Substitutions at the Interface Between a Nanobody and a Bacteroidales DUF7352 Domain Protein

The binder, a nanobody, covered a mixed surface of its target, in which loops carrying greasy side chains and exposed backbone lay beside strand residues, some of them charged. The target was the DUF7352 domain-containing protein from Bacteroidales. The structures were computed, and each effect on binding was likewise a computational call, based on how a structure prediction model scored the interface; nothing was measured. Residues are numbered sequentially along each chain as shown.

Target sequence: MSKRIFKYPLKVEDEQIVKMPLGYQILTVQIKDNVPCIWAIVDDKEKQIIDCKIRTIGTGHYFDNHLLDYIGTYQLNQLVFHVFSNNSPF

Starting binder sequence: QVQLVESGGGSVQAGGSLRLSCAASGSTSDIKTLGWFRQAPGKEREGVAALFPAEGTTYYANSVKGRFTVSLDNAKNTVYLQMNSLKPEDTALYYCAARVPRRSPGDPPNVYNYWGQGTQVTVSA

In the starting model, three parts of the target met the binder. The loop from target Asn86 to Phe90 lay against Thr33 in CDR1, Phe52 and Tyr59 in CDR2, and framework Phe37. Target Leu67 and Asp69 faced Lys32 in CDR1 and the CDR3 residues Pro101 and Arg102. At the edge, target Lys53 paired with binder Glu55, and target Gln48 with Tyr60, Asn62 and Lys65. Each variant below carried its substitutions on the best design so far, called the baseline.

1. The first variant combined F52I in CDR2 with V100L in CDR3. Phe52 had rested on target Asn86 and Pro89, while Val100 had only grazed Asp69. With F52I and V100L, this binder was predicted to grip the target about the same, and the baseline was kept. Ile52 retained only a light touch on Asn86, and Leu100 stayed at the margin of Asp69. Lys32 exchanged its salt bridge with Asp69 for other hydrogen bonds, which may have offset the lost aromatic contact.

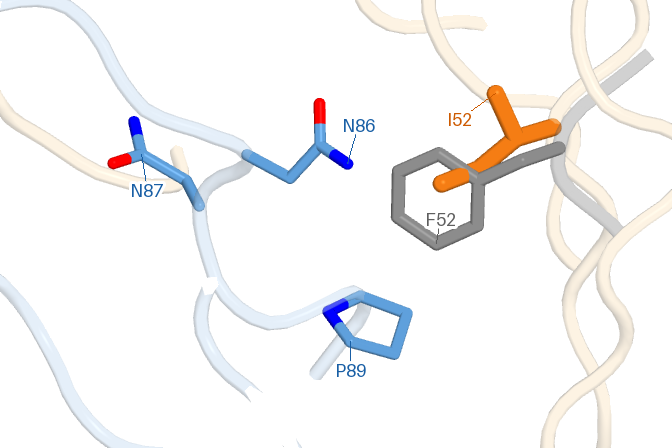
Close-up of F52I (old side chain gray, new one orange) with target residues Asn86, Asn87 and Pro89 in blue. Each close-up shows one of several predicted models, with close polar atoms joined by dashes; the description keeps to bonds found in a majority of the models.

2. Two CDR3 prolines were replaced next, by P101L and P105Y. Pro101 had sat against target Leu67, and Pro105 against Tyr70. In terms of binding, P101L with P105Y was a predicted step backward from the baseline, which stayed in place. Leu101 reached both Leu67 and Leu68, but Tyr105 held no steady contact. The larger tyrosine was perhaps too bulky to settle beside Tyr70, though the pairing leaves the share of each substitution open.

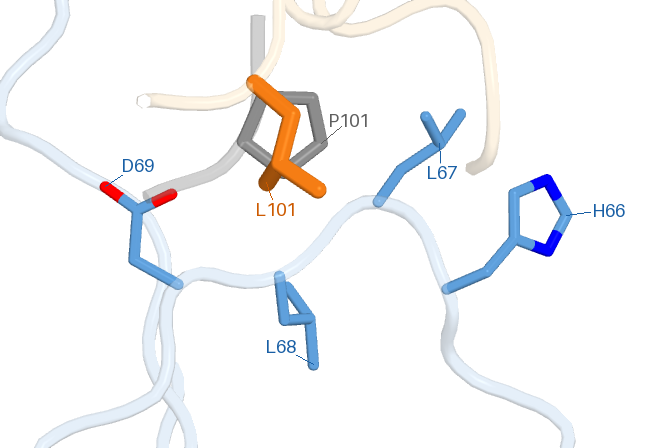
Close-up of P101L with target residues His66, Leu67, Leu68 and Asp69.

3. The third variant placed V100R and S104Y in CDR3. Val100 had lightly met target Asp69, and Ser104 had touched nothing on the target steadily. Relative to the baseline, V100R with S104Y was predicted to bind better, and the pair was carried forward as the new baseline. Arg100 still only skirted Asp69, and Tyr104 made slight contact with Tyr70. A positive charge near acidic Asp69 may have helped, but the direct contacts were too thin to account for the gain.

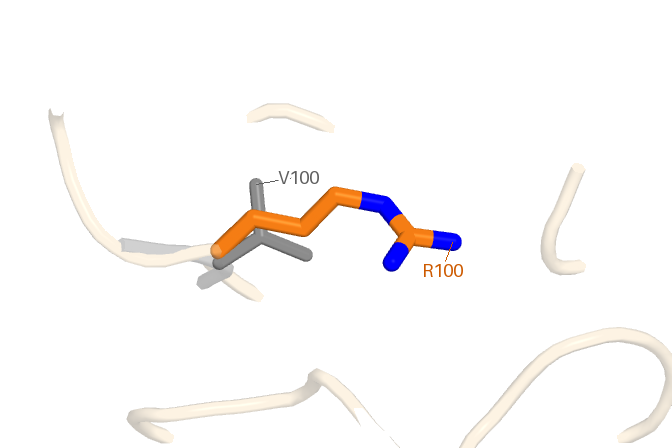
Close-up of V100R, with no target residue close enough to be drawn.

4. D30Q in CDR1 was joined with P105A in CDR3. Asp30 had brushed target His66 and Leu67, and Pro105 had lain against Tyr70. The affinity of the D30Q and P105A variant was predicted to stay level with the baseline, which was unchanged. Gln30 kept a faint contact with Leu67, and Ala105 a faint one with Tyr70. The smaller alanine gave up surface at Tyr70, apparently at little cost in this pairing.

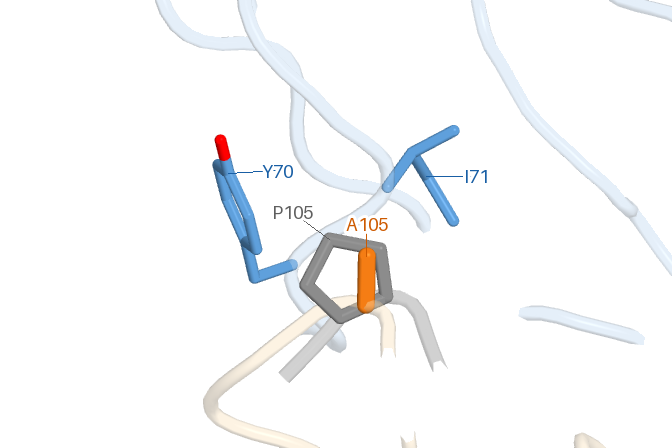
Close-up of P105A with target residues Tyr70 and Ile71.

5. Y59L in CDR2 came with P101V in CDR3. Tyr59 had spanned target Ile50 and Pro89, and Pro101 had covered Leu67. Following Y59L and P101V, binding to the target was predicted to be reduced, and the baseline stood. Leu59 kept both old contacts and added Phe90, while Val101 remained on Leu67. Arg99 lost its salt bridge with Asp69 as Lys32 gained one. Since both new side chains stayed in contact, the likeliest loss at position 59 was the tyrosine's aromatic, polar character.

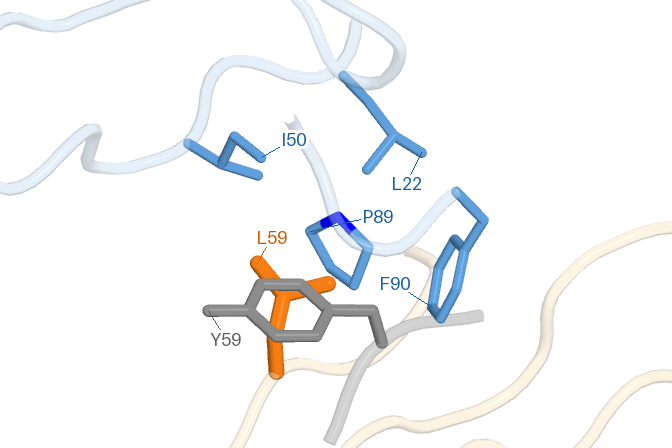
Close-up of Y59L with target residues Leu22, Ile50, Pro89 and Phe90.

6. Y59S in CDR2 was tried with N110Y in CDR3. Tyr59 had bridged target Ile50 and Pro89, and Asn110 had rested on Gln25. With Y59S and N110Y, this binder was predicted to grip the target far worse, so neither was kept. Ser59 reached only Pro89. Tyr110 gained contacts with Ser88 and Phe90, yet the Glu55 salt bridge with Lys53 disappeared. Serine was probably too small to cover Ile50 as well.

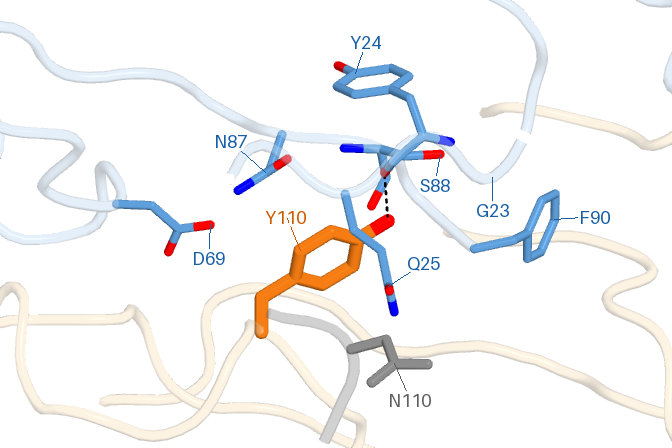
Close-up of N110Y with target residues Gly23, Tyr24, Gln25, Asp69, Asn87, Ser88 and Phe90.

7. A54D in CDR2 was paired with P101W in CDR3. Ala54 had only skimmed target Leu67, whereas Pro101 had sat firmly on it. In terms of binding, A54D with P101W was a large predicted step backward from the baseline, which remained. Asp54 now pressed on Leu67, and Trp101 spread over Leu67, Leu68 and Asp69, while Thr33 lost Pro89. A charged aspartate against greasy Leu67 was plausibly unfavorable, and the broad tryptophan may have displaced its neighbors.

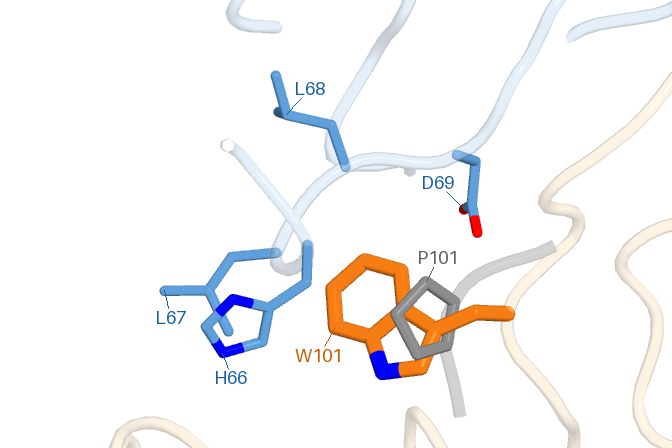
Close-up of P101W with target residues His66, Leu67, Leu68 and Asp69.

8. K32L in CDR1 accompanied Y59S in CDR2. Lys32 had lain along target Leu67, Asp69 and Asn86, its side chain hydrogen-bonded to the backbone of Asn86; Tyr59 had covered Ile50 and Pro89. Relative to the baseline, K32L with Y59S probably bound worse by this prediction, and the baseline was retained. Leu32 met Leu67 and Leu68, and Ser59 met Pro89 alone. Leucine could not replace lysine's charge or its hydrogen bond, a probable part of the loss.

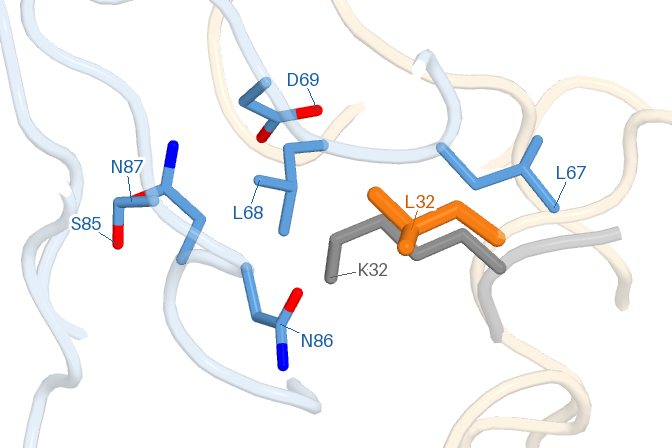
Close-up of K32L with target residues Leu67, Leu68, Asp69, Ser85, Asn86 and Asn87.

9. T33I in CDR1 was combined with R99K in CDR3. Thr33 had rested on target Pro89, and Arg99 had formed a salt bridge with Asp69. The affinity of the T33I and R99K variant was predicted to sink below the baseline, which was kept. Lys99 preserved the salt bridge, but Ile33 only skimmed Ser88 and Pro89. The bulkier isoleucine perhaps fitted less well against the proline.

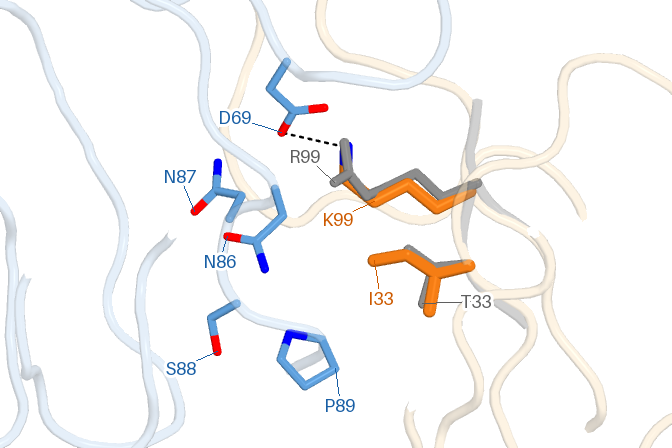
Close-up of R99K and T33I with target residues Asp69, Asn86, Asn87, Ser88 and Pro89.

10. P105S and D107G both fell in CDR3. Pro105 had lain on target Tyr70, while Asp107 had made no steady contact. Following P105S and D107G, binding to the target was predicted to be enhanced, and both substitutions passed into the new baseline. Ser105 still covered Tyr70, and Gly107 remained clear of the target. Elsewhere, Ala50 met Pro89 and Arg103 met Phe63. Small, polar serine evidently suited the spot by Tyr70, though the two effects were not separated.

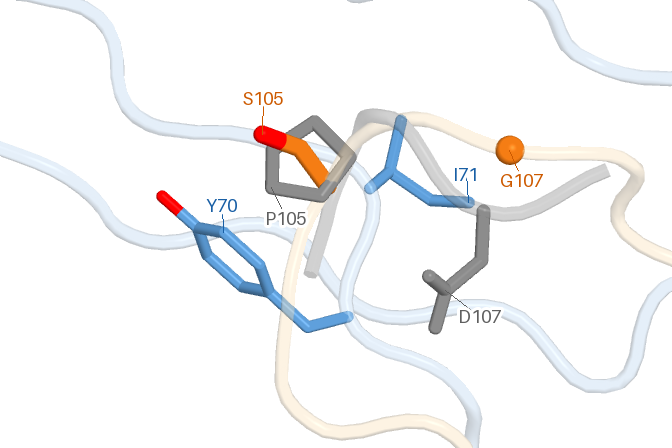
Close-up of P105S and D107G with target residues Tyr70 and Ile71.

11. T33L in CDR1 was set beside Y104I in CDR3. Thr33 had touched target Pro89, and Tyr104 had lightly met Tyr70. With T33L and Y104I, this binder was predicted to grip the target far worse, and the baseline held. Leu33 stayed on Pro89 and Ile104 near Tyr70, but Ala50 lost Pro89 and Asn62 its hydrogen bond to Glu46. The bulk of leucine may have pushed these neighbors away.

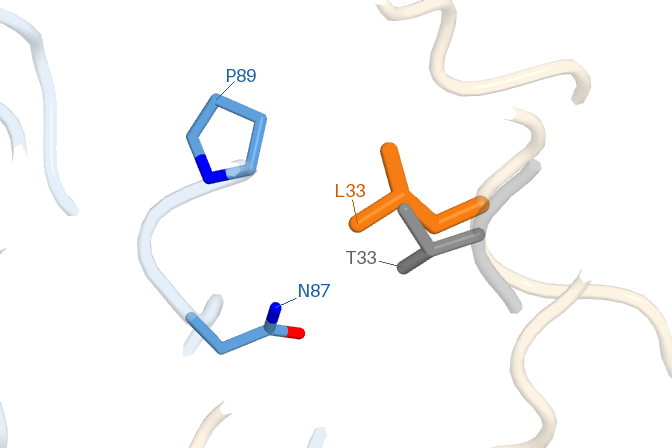
Close-up of T33L with target residues Asn87 and Pro89.

12. R99K and R100V altered adjacent CDR3 positions. Arg99 had held a salt bridge with target Asp69, and Arg100 had lightly approached the same residue. In terms of binding, R99K with R100V was a large predicted step backward from the baseline, which was not replaced. Lys99 turned to the backbone of Ser88, and Val100 had no steady contact. Asp69 was thus left without positive charge from either position, a likely contributor.

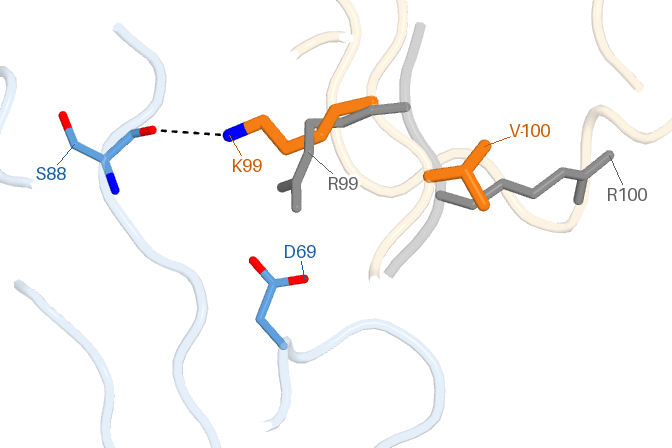
Close-up of R99K and R100V with target residues Asp69 and Ser88.

13. D30A in CDR1 was joined with P109F in CDR3. Asp30 had grazed target Leu67, and Pro109 had rested on Gln25. Relative to the baseline, D30A with P109F probably bound the same by this prediction, so the baseline was unchanged. Ala30 still grazed Leu67, while Phe109 moved onto Ile26, Asp69, Ile71 and Asn87. The contacts do not explain why this wider reach brought no gain.

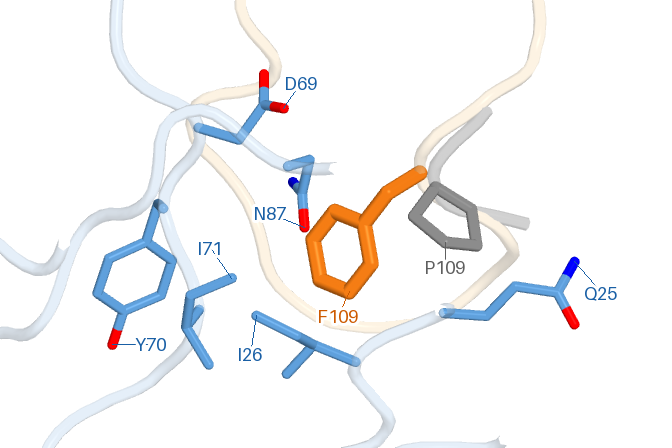
Close-up of P109F with target residues Gln25, Ile26, Asp69, Tyr70, Ile71 and Asn87.

14. F52N in CDR2 was introduced with R99Y in CDR3. Phe52 had covered target Asn86 and Pro89, and Arg99 had been bound to Asp69 by a salt bridge. The affinity of the F52N and R99Y variant was predicted to sink far below the baseline, which stayed. The model settled on no trustworthy placement, so new contacts could not be read. The variant gave up a large aromatic surface and a positive charge together, which probably weakened its hold.

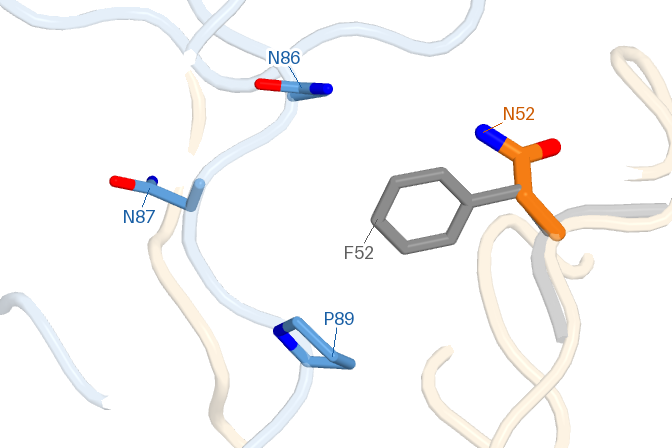
Close-up of F52N, the variant laid onto the earlier design's pose, with target residues Asn86, Asn87 and Pro89.

15. E55G in CDR2 was tested with Y112L in CDR3. Glu55 had paired with target Lys53, and the Tyr112 side chain had hydrogen-bonded to the backbone of Pro89. Following E55G and Y112L, binding to the target was predicted to be greatly reduced, and the baseline was retained. Neither Gly55 nor Leu112 made steady contact. Glycine lacks the charge and leucine the polar group that these interactions needed, a probable reason for the drop.

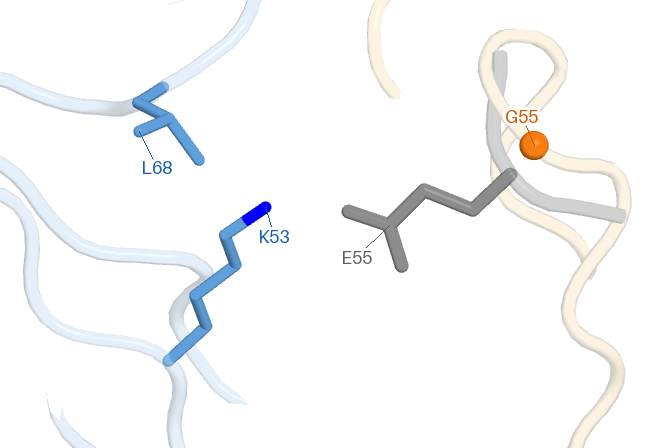
Close-up of E55G with target residues Lys53 and Leu68.

16. F52L and Y59L replaced two CDR2 aromatics at once. Phe52 had lain on target Asn86 and Pro89, and Tyr59 on Ile50 and Pro89. With F52L and Y59L, this binder was predicted to grip the target far worse, and the baseline was kept. Leu52 shifted to Asn87, and Leu59 spread over Leu22, Ile50, Pro89 and Phe90. Thr33 lost Pro89 and Phe37 lost Phe90. Removing both aromatic rings together probably unsettled this region.

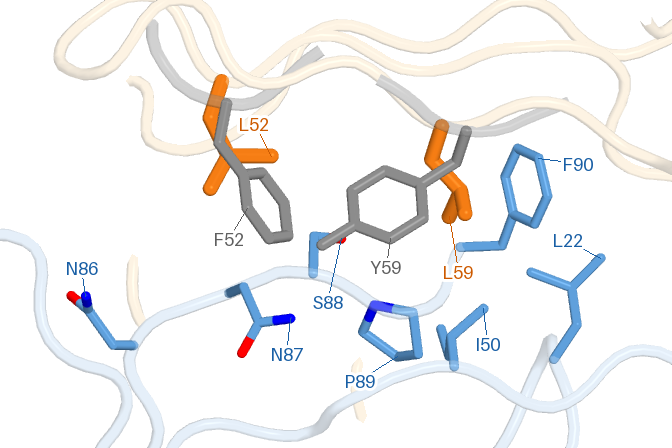
Close-up of Y59L and F52L with target residues Leu22, Ile50, Asn86, Asn87, Ser88, Pro89 and Phe90.

17. F52W in CDR2 was coupled with Y112F in CDR3. Phe52 had contacted target Asn86 and Pro89, and Tyr112 had hydrogen-bonded to the backbone of Pro89. In terms of binding, F52W with Y112F was a large predicted step backward from the baseline, which remained. Trp52 kept both contacts, while Phe112 moved against Phe90 without the hydrogen bond. Loss of the tyrosine hydroxyl was a likely factor, though tryptophan's extra size may also have mattered.

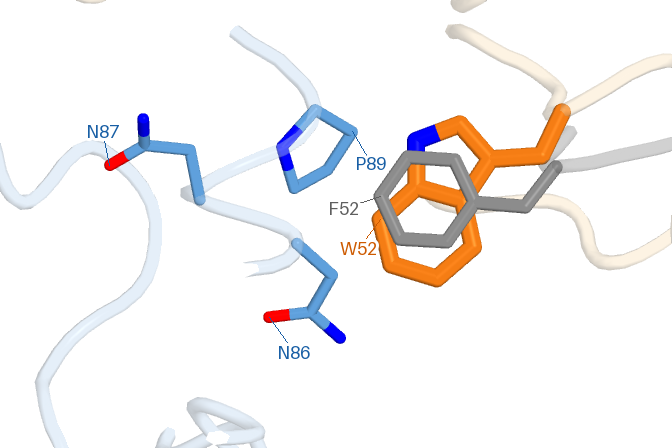
Close-up of F52W with target residues Asn86, Asn87 and Pro89.

18. F52M and Y59R again changed CDR2. Phe52 had rested on target Asn86 and Pro89, and Tyr59 on Ile50 and Pro89. Relative to the baseline, F52M with Y59R was predicted to bind far worse, and it was set aside. Met52 moved to Asn87 and Ser88; Arg59 touched Leu22, Ile50 and Phe90 and hydrogen-bonded to the backbone of Asp51. Neither residue kept Pro89, a greasy contact that the charged arginine was probably poorly suited to replace.

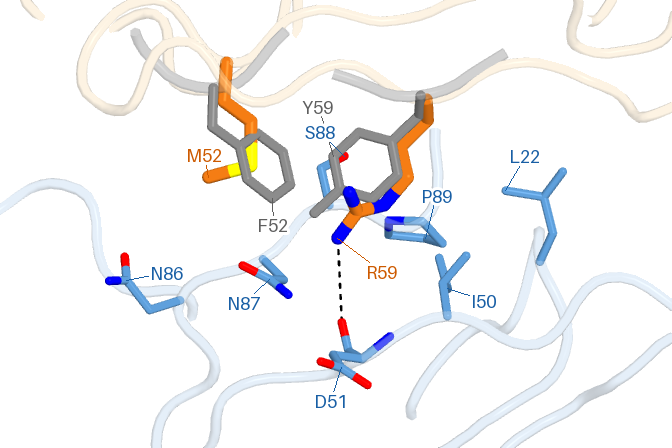
Close-up of Y59R and F52M with target residues Leu22, Ile50, Asp51, Asn86, Asn87, Ser88 and Pro89.

19. I31L and T33A both lay in CDR1. Ile31 had skimmed target Leu67, and Thr33 had rested on Pro89. The affinity of the I31L and T33A variant was predicted to stay level with the baseline, which was left as it was. Leu31 still skimmed Leu67, and Ala33 lost steady contact, while Tyr112 came to rest on Pro89. That new contact may have compensated for the shorter side chain at position 33.

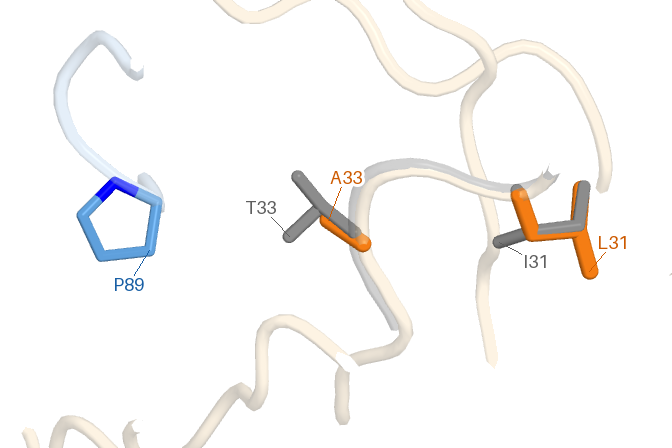
Close-up of I31L and T33A with target residue Pro89.

The best design overall therefore carried V100R, S104Y, P105S and D107G, all in CDR3. It was predicted to bind far better than the starting design, and the model placed its interface with confidence.

Final binder sequence: QVQLVESGGGSVQAGGSLRLSCAASGSTSDIKTLGWFRQAPGKEREGVAALFPAEGTTYYANSVKGRFTVSLDNAKNTVYLQMNSLKPEDTALYYCAARRPRRYSGGPPNVYNYWGQGTQVTVSA

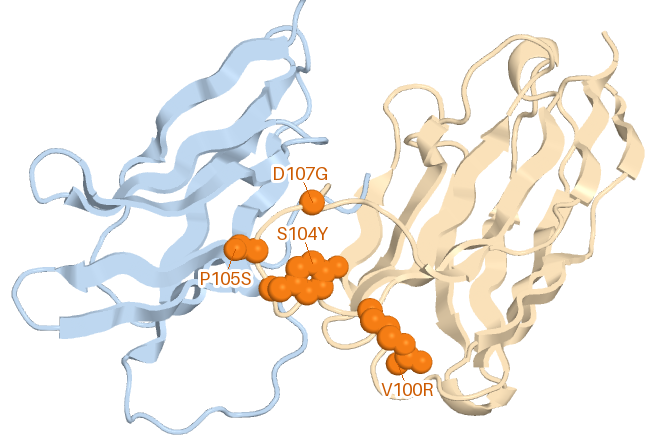
The whole final complex, target pale blue and binder pale orange, with the side chains that differ from the start as orange spheres.

Taken together, the predictions favored a binder that met this target with aromatic side chains, well-placed charges and modest bulk. Around target Ile50 and Pro89, tyrosine at position 59 was the safest choice: leucine, serine and arginine all accompanied losses, though never alone. Phenylalanine at 52 was also favored, with isoleucine tolerated in the starting design. Tyr112 appeared to need its hydroxyl to reach the backbone of Pro89. At position 33, small residues were preferable, since threonine and alanine fared better than isoleucine or leucine.

Charge mattered at two places. Target Asp69 favored positive side chains nearby, with arginine at 99 and 100 and lysine at 32, while target Lys53 favored Glu55. Beside target Tyr70, serine at 105 suited the surface, alanine was tolerated and tyrosine was best avoided. Proline at 101 was worth keeping, because leucine, valine and tryptophan all came with losses despite holding Leu67. A charge at position 54, against that same leucine, also looked unwise. Most of these lessons rest on paired substitutions, so they are leads for single-change tests, and added contact alone was no reliable sign of better predicted binding.